# Fitting a minibinder to a Streptomyces ANTAR domain-containing protein

The binder covers a mostly helical surface of an ANTAR domain-containing protein from Streptomyces. Leucines form a nonpolar patch there, bordered by two loops, a histidine and several arginines.

Target sequence: MTSRRHPAHRTAASQPGQIASPAAAIAAARGAELAVENRELRRENEQLVRALASRSVIDQARGMVMALAPCSTDQAWGVMVDVSQHCNVKLRDVAVALVALSDGEALAEPVRRELCRALRRLHRAGPS

Starting binder sequence: MSREEEYRRFRRRLDRLRREAGGDPSFENMFAQIDRHIELIRRGEISAAAVMLALDILASLLK

Here is the predicted structure of the unmutated complex.
């Protein structure tokens, strides 16, 4: 009794049995246009949601850096950028790793090492 | 391992690092901040991974 004929969610129900009337043909064309527009809007929405989530995790990671060592919020940003550049990893991935510390995950060794180096440079450059 | 055991181990490490710093005032803000974080372990408010990293950073700066 398992049916796999509906996992494609919305199988377009348009069946070209015959051309019924000009009005039906226009409605079918409009339905196809709406389906294309709907997919495009969903992709756009998903991209925007990811961008907003990425900003949130970067802000949390900035707070984590400030919790690990005395520094301003601008200094924490600079530390994260330094780590990202020296490890050649995206800033968002550095941020995810930093936030994961609150869940008990240790930093990968290259990230930990570059974090320590960036904070050492900051500490030696001036008042903390 | 219990939170109290973690607290005692981190406290001992911080005390060693404080002695290694020899009273250098440039580290006092870091010591104060890590003191607070170690106290938060007793409350379950911070992870051991985060405190361990903070201590690693401090140790790195003292070299």
């Amino acid at each position: 009794m398992t049916s796999r004929r509906h996992p494609a969610h919305r199988t377009a129900a348009s069946q070209p049995g015959q051309i019924a009337s000009p009005a039906a043909a226009i409605a079918a064309a409009r339905g196809a246009e709406l389906a294309v527009e709907n997919r495009e809007l969903r992709r756009e929405n998903e991209q925007l949601v990811r961008a907003l989530a990425s900003r949130s995790v970067i802000d949390q990671a900035r707070g984590m850096v400030m919790a690990l060592a005395p520094c301003s919020t601008d200094q924490a940003w600079g530390v994260m950028v330094d780590v990202s550049q020296h490890c050649n990893v995206k800033l968002r991935d550095v941020a995810v790793a930093l936030v994961a510390l609150s869940d008990g995950e240790a930093l990968a060794e290259p990230v930990r090492r570059e974090l320590c180096r960036a904070l050492r440079r900051l500490h030696r450059a001036g008042p903390s | 391992m219990s939170r109290e055991e973690e607290y005692r181990r981190f406290r001992r490490r911080l005390d060693r690092l404080r002695r290694e710093a020899g009273g250098d005032p440039s580290f006092e803000n870091m010591f104060a901040q890590i003191d607070r974080h170690i106290e938060l372990i007793r409350r379950g408010e911070i992870s051991a991974a985060a405190v361990m990293l903070a201590l690693d950073i401090l140790a790195s700066l003292l070299k």

Nothing here is measured in a lab: structures and outcomes alike are computed predictions. Each round changes the best design so far, beginning with this 63-residue minibinder.

## Round 1: Met30Ser/Ser60Val

When you put Met30Ser/Ser60Val into the binder, predicted affinity falls. The shorter Ser30 still touches target Pro70 but no longer reaches Ala69. Val60 meets target Cys116 but lacks the hydroxyl that hydrogen-bonded to Arg120. Either loss could matter, and the starting design stays.

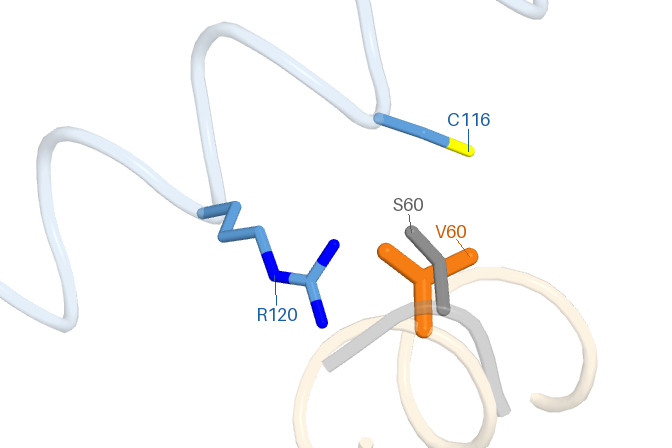
Ser60Val beside target Cys116 and Arg120, with the old side chain gray, the new one orange and target residues blue. Throughout, dashed lines are the polar contacts of just the one model drawn; only those that persist from model to model count as bonds in the text.

## Round 2: Gln33Arg/Leu53Tyr

The modelled grip of the Gln33Arg/Leu53Tyr variant loosens. The binder sits differently, with Arg33 forming a salt bridge to target Glu44. Whereas Leu53 lies among target Leu68, Leu101, Leu107 and Leu115, Tyr53 meets target Leu52, Met64 and Ser102. The larger side chains may not fit the original arrangement, and neither is kept.

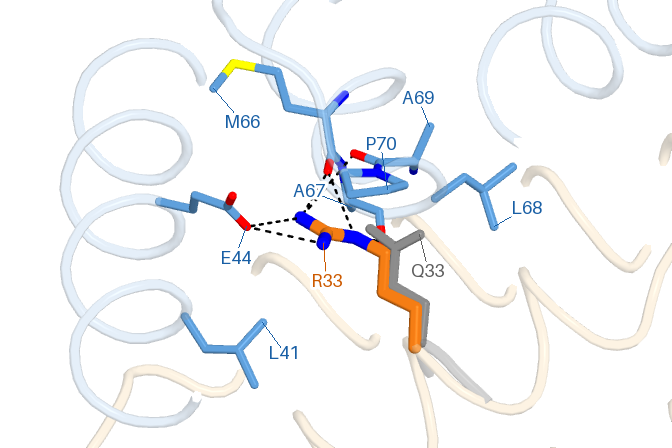
Gln33Arg near target Glu44, Met66 and Ala69, with the old binder laid onto the new pose.

## Round 3: Ser26Arg/Ser60Asp

Following Ser26Arg/Ser60Asp, predicted affinity decreases relative to the best design so far. Beforehand, Ser26 grazes target His123 and Ser60 hydrogen-bonds to target Arg120. The variant cannot be placed reliably, so no new contacts explain the decline, and it is set aside.

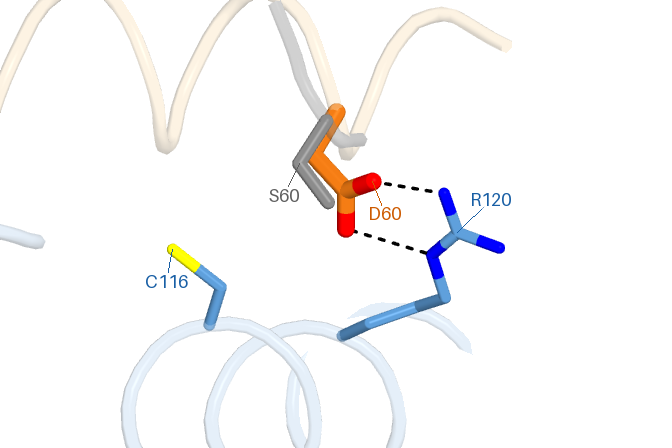
Ser60Asp with target Cys116 and Arg120.

## Round 4: Leu53Glu/Leu61Asp

Where Leu53Glu/Leu61Asp is made, computed affinity drops steeply. Leu53 normally occupies the target's leucine patch, while Leu61 rests against target Arg120 and His123. The new pose is uncertain, but burying a carboxylate among leucines would probably be costly. Both changes are dropped.

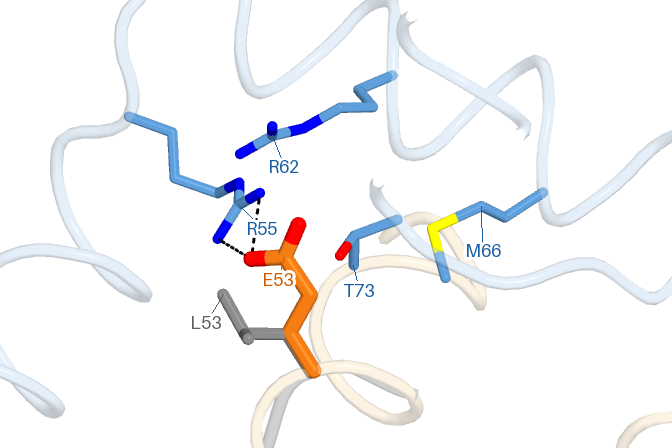
Leu53Glu with target Arg55, Arg62 and Met66, the old binder overlaid on the new pose.

## Round 5: Asn29Glu/Ala50Val

When you put Asn29Glu/Ala50Val into the binder, predicted affinity rises sharply. Glu29 lies against target Pro70, as asparagine did. Ala50 hardly reaches the target, whereas Val50 presses on its Met64 and Leu101, plausibly filling spare nonpolar space. Elsewhere, binder Asp56 gains a salt bridge to target Arg112, and binder Gln33 loses its hydrogen bond to target Ala67. The two changes are carried forward together, their contributions unseparated.

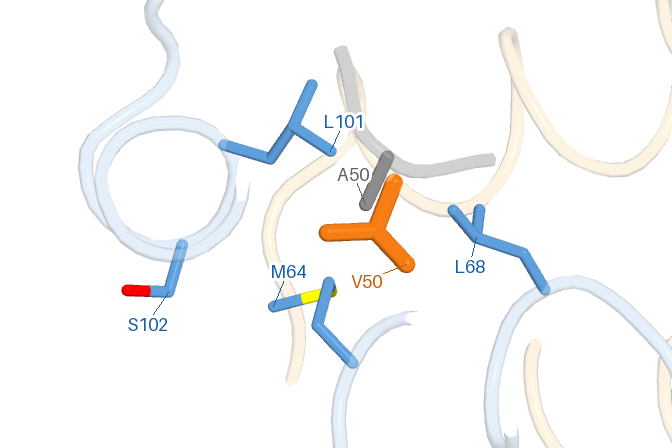
Ala50Val with target Met64, Leu68 and Leu101.

## Round 6: Leu53Tyr/Ile57Trp

The predicted grip of the Leu53Tyr/Ile57Trp variant loosens greatly. Binder Leu53 and Ile57 both contact target Leu68, and Ile57 also reaches target Leu119. Two aromatic rings may overcrowd this patch, though there is no dependable pose to confirm it. Neither is kept.

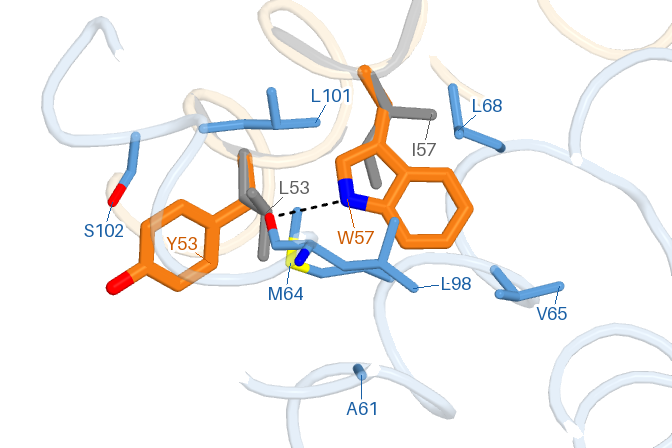
Leu53Tyr/Ile57Trp with target Met64, Leu68 and Leu101, the old binder overlaid on the new pose.

## Round 7: Leu61Ala/Lys63Gln

Following Leu61Ala/Lys63Gln, computed affinity increases over the best design so far. Ala61 keeps target His123 but gives up Arg120, while Gln63 retains lysine's backbone hydrogen bond to that arginine. Binder Leu53 now reaches target Leu115, Ile57 meets target Cys116, and Gln33 regains its bond to target Ala67, although a few other contacts disappear. A smaller residue at 61 may let the helix settle better, but the pair is only tested together. Both go forward.

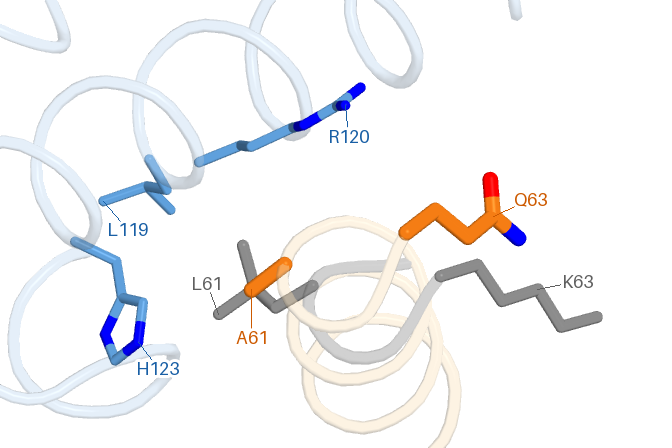
Leu61Ala/Lys63Gln with target Leu119, Arg120 and His123.

## Round 8: Met30His/Val50Ile

Where Met30His/Val50Ile is made, predicted affinity is roughly preserved. His30 keeps target Pro70, adds Ala69 and hydrogen-bonds to the Leu68 backbone. Ile50 touches target Met64 and Leu101 just as valine does, while binder Ala61 loses target His123. The added contacts bring no clear benefit, so Met30 and Val50 remain.

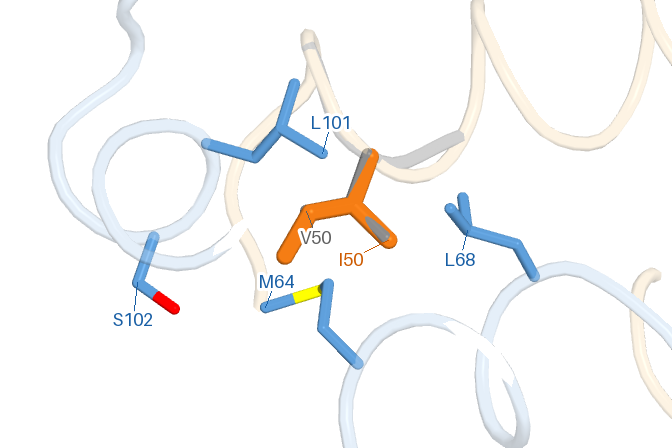
Val50Ile with target Met64, Leu68 and Leu101.

## Round 9: Ser47Asn/Ala54Leu

When you put Ser47Asn/Ala54Leu into the binder, expected affinity falls heavily. Ser47, in a binder loop, hydrogen-bonds to the backbone of target Leu101, and Ala54 sits against target Leu68. Both sites may lack room for larger residues, but the variant's placement is too uncertain to tell. It is discarded.

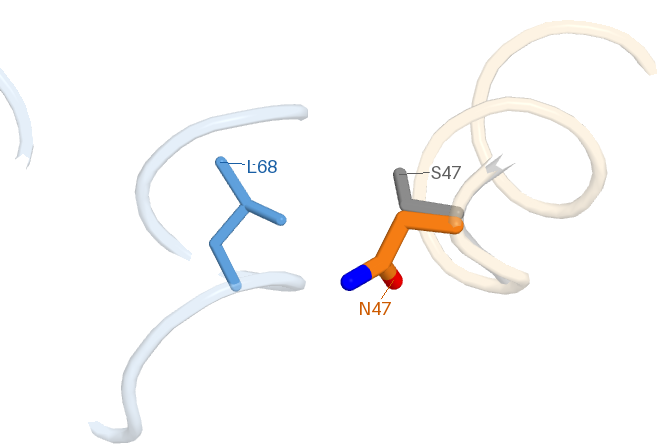
Ser47Asn with target Leu68, the old binder overlaid on the new pose.

## Round 10: His37Leu

The modelled grip of the His37Leu variant tightens. In the binder's second helix, His37 hydrogen-bonds to the backbone of target Ala67, a residue that Leu37 only brushes. Binder Gln33 gains contact with target Pro70. The contacts hardly explain the gain, though leucine, a good helix former, may steady this segment. Leu37 is carried forward.

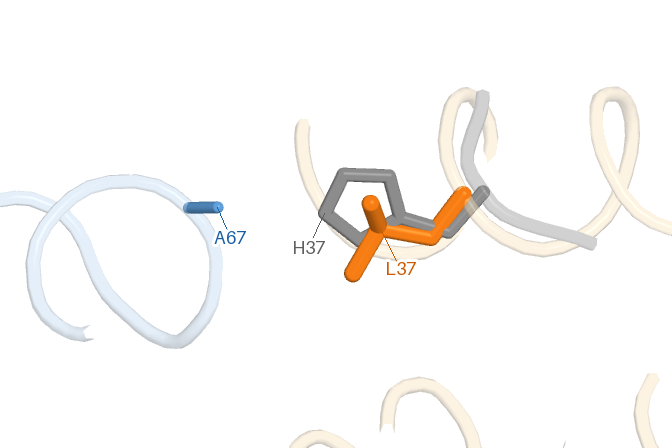
His37Leu with target Ala67.

## Round 11: Leu37Ser/Leu53Tyr

Following Leu37Ser/Leu53Tyr, predicted affinity decreases greatly from the best design so far. Ser37 makes no lasting contact with the target. Tyr53 hydrogen-bonds to the backbone of target Leu107 but loses Leu68 and Leu115. The binder's Asp56 salt bridge also goes, as do the contacts of Phe27 and Ala61 with target His123. The new bond seems poor compensation, and both leucines stay.

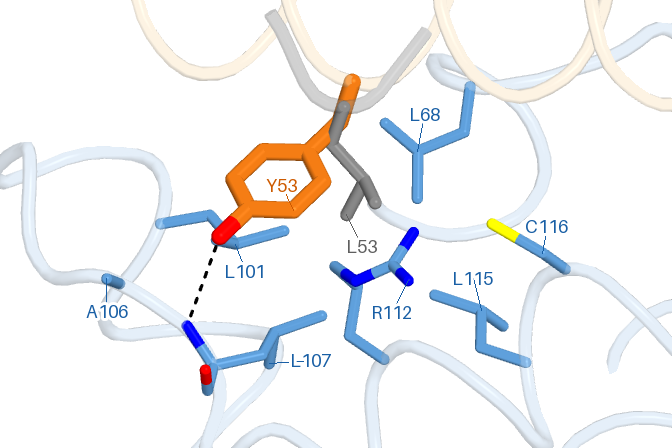
Leu53Tyr with target Leu68, Leu101, Leu107 and Arg112.

## Round 12: Glu29Met/Ala49Tyr

Where Glu29Met/Ala49Tyr is made, computed affinity slips. Met29 still touches target Pro70. Ala49 lies against target Gly104, whereas Tyr49 reaches target Leu101 and Ala106 and hydrogen-bonds to the Leu107 backbone. Binder Ser47 loses its bond to target Leu101, suggesting that the ring disturbs the neighbouring loop's fit. The pair is dropped.

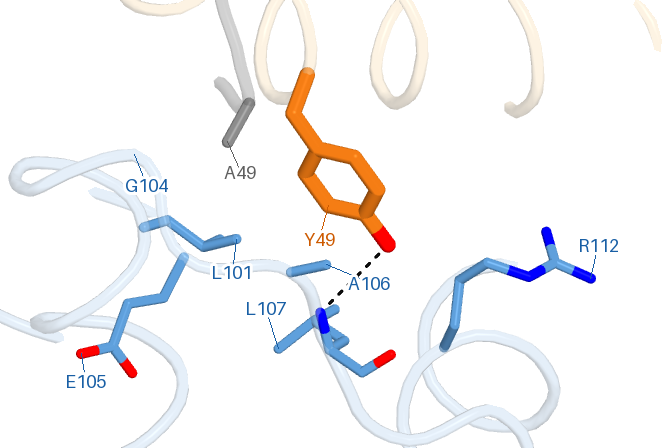
Ala49Tyr with target Leu101, Gly104, Ala106 and Leu107.

## Round 13: Glu29Arg

When you put Glu29Arg into the binder, predicted affinity holds about level. Either side chain rests on target Pro70, so charge appears to matter little here. This hints, without proving it, that Val50 is the more important change in round 5. Glu29 is retained.

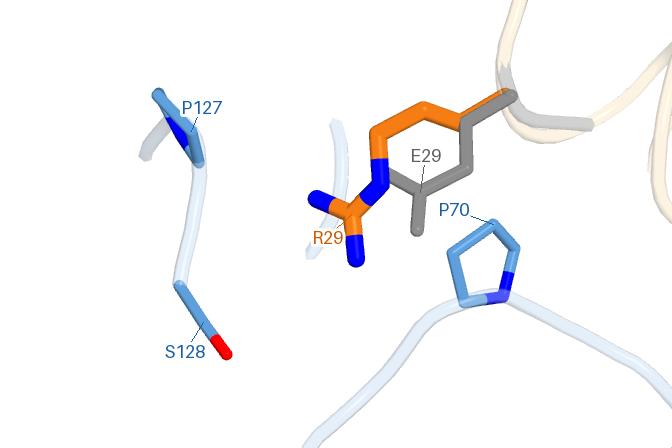
Glu29Arg with target Pro70, Pro127 and Ser128.

## Round 14: Ala54Asp/Gln63Glu

The computed grip of the Ala54Asp/Gln63Glu variant loosens drastically. Gln63 bonds to target Arg124 through its backbone, which glutamate could also do, but Asp54 would put a charge against target Leu68. That makes Asp54 the likelier cause, although no trustworthy pose supports the inference. Neither change is kept.

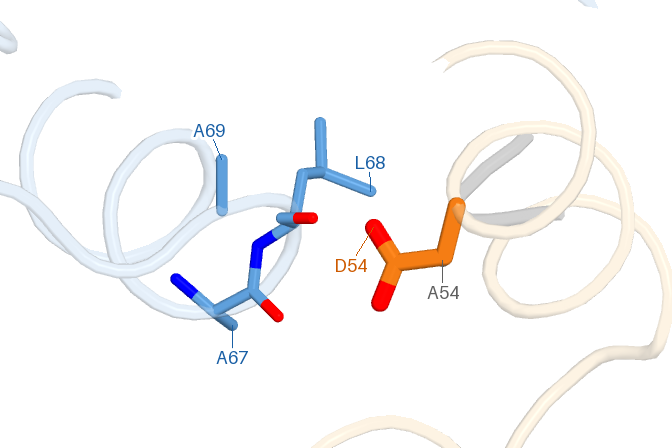
Ala54Asp with target Ala67, Leu68 and Ala69.

## Round 15: Leu53Phe

Following Leu53Phe, predicted affinity decreases sharply against the best design so far. Phe53 touches the same target leucines as Leu53, yet binder Phe27 loses target His123, and binder Glu29 and Met30 lose target Pro70. The ring may lever the second helix away, showing how a change can keep its own partners while costing contacts elsewhere. Leu53 stays.

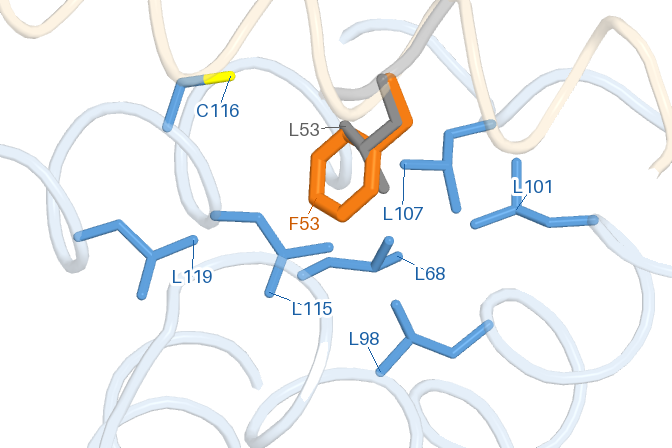
Leu53Phe with target Leu68, Leu101, Leu107 and Leu115, the old binder overlaid on the new pose.

## Round 16: Ile57Arg

Where Ile57Arg is made, expected affinity plunges. Ile57 nestles against target Leu68 and Leu119, which offer nothing to balance a charge. Arginine is probably too polar and too long for the site, though its placement is unresolved. The change is rejected.

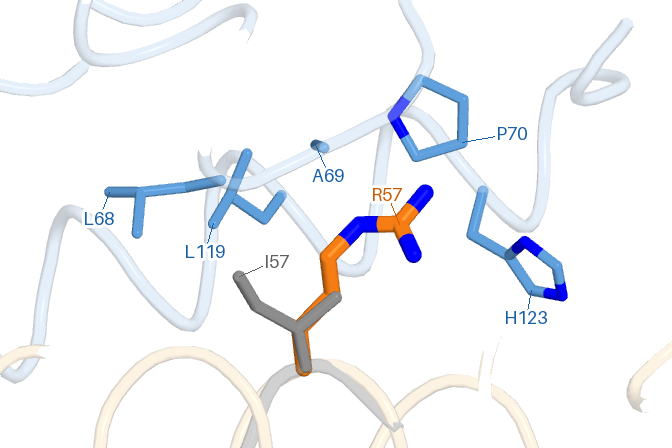
Ile57Arg with target Leu68, Leu119 and His123, the old binder overlaid on the new pose.

## The best design overall

The design from round 10 finishes first. It carries Asn29Glu/His37Leu/Ala50Val/Leu61Ala/Lys63Gln and is predicted to bind far better than the start, with a confidently modelled interface.

Final binder sequence: MSREEEYRRFRRRLDRLRREAGGDPSFEEMFAQIDRLIELIRRGEISAAVVMLALDILASALQ

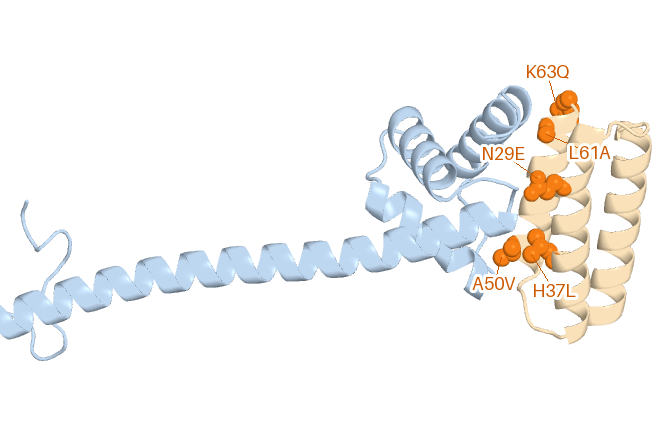
The final complex, with the target pale blue, the binder pale orange and side chains that differ from the start as orange spheres.

## What this target wants from a binder

The predictions favor an aliphatic face on the binder's third helix. Val50 covers target Met64 and Leu101, Leu53 fills the leucine patch, Ala54 meets target Leu68, and Ile57 spans target Leu68 and Leu119. Isoleucine appears tolerable at 50. Phenylalanine at 53 and arginine at 57 each do great predicted harm alone, and paired changes also argue against rings or charges at 53 and 57 and larger residues at 49 and 54.

Around this core, the favored design makes polar links: Gln33 to the backbone of target Met66 and Ala67, Ser47 to that of target Leu101, and Asp56 to target Arg112. Both variants that replace binder Ser60 fare worse, though each carries another change.

At the rim, binder Phe27 and Ala61 touch target His123, and binder Glu29 and Met30 touch target Pro70. The predictions accept either charge at 29, prefer leucine to histidine at 37, and favor Ala61 together with Gln63. They disfavor extra bulk that gains a local contact at the expense of the fit across both helices.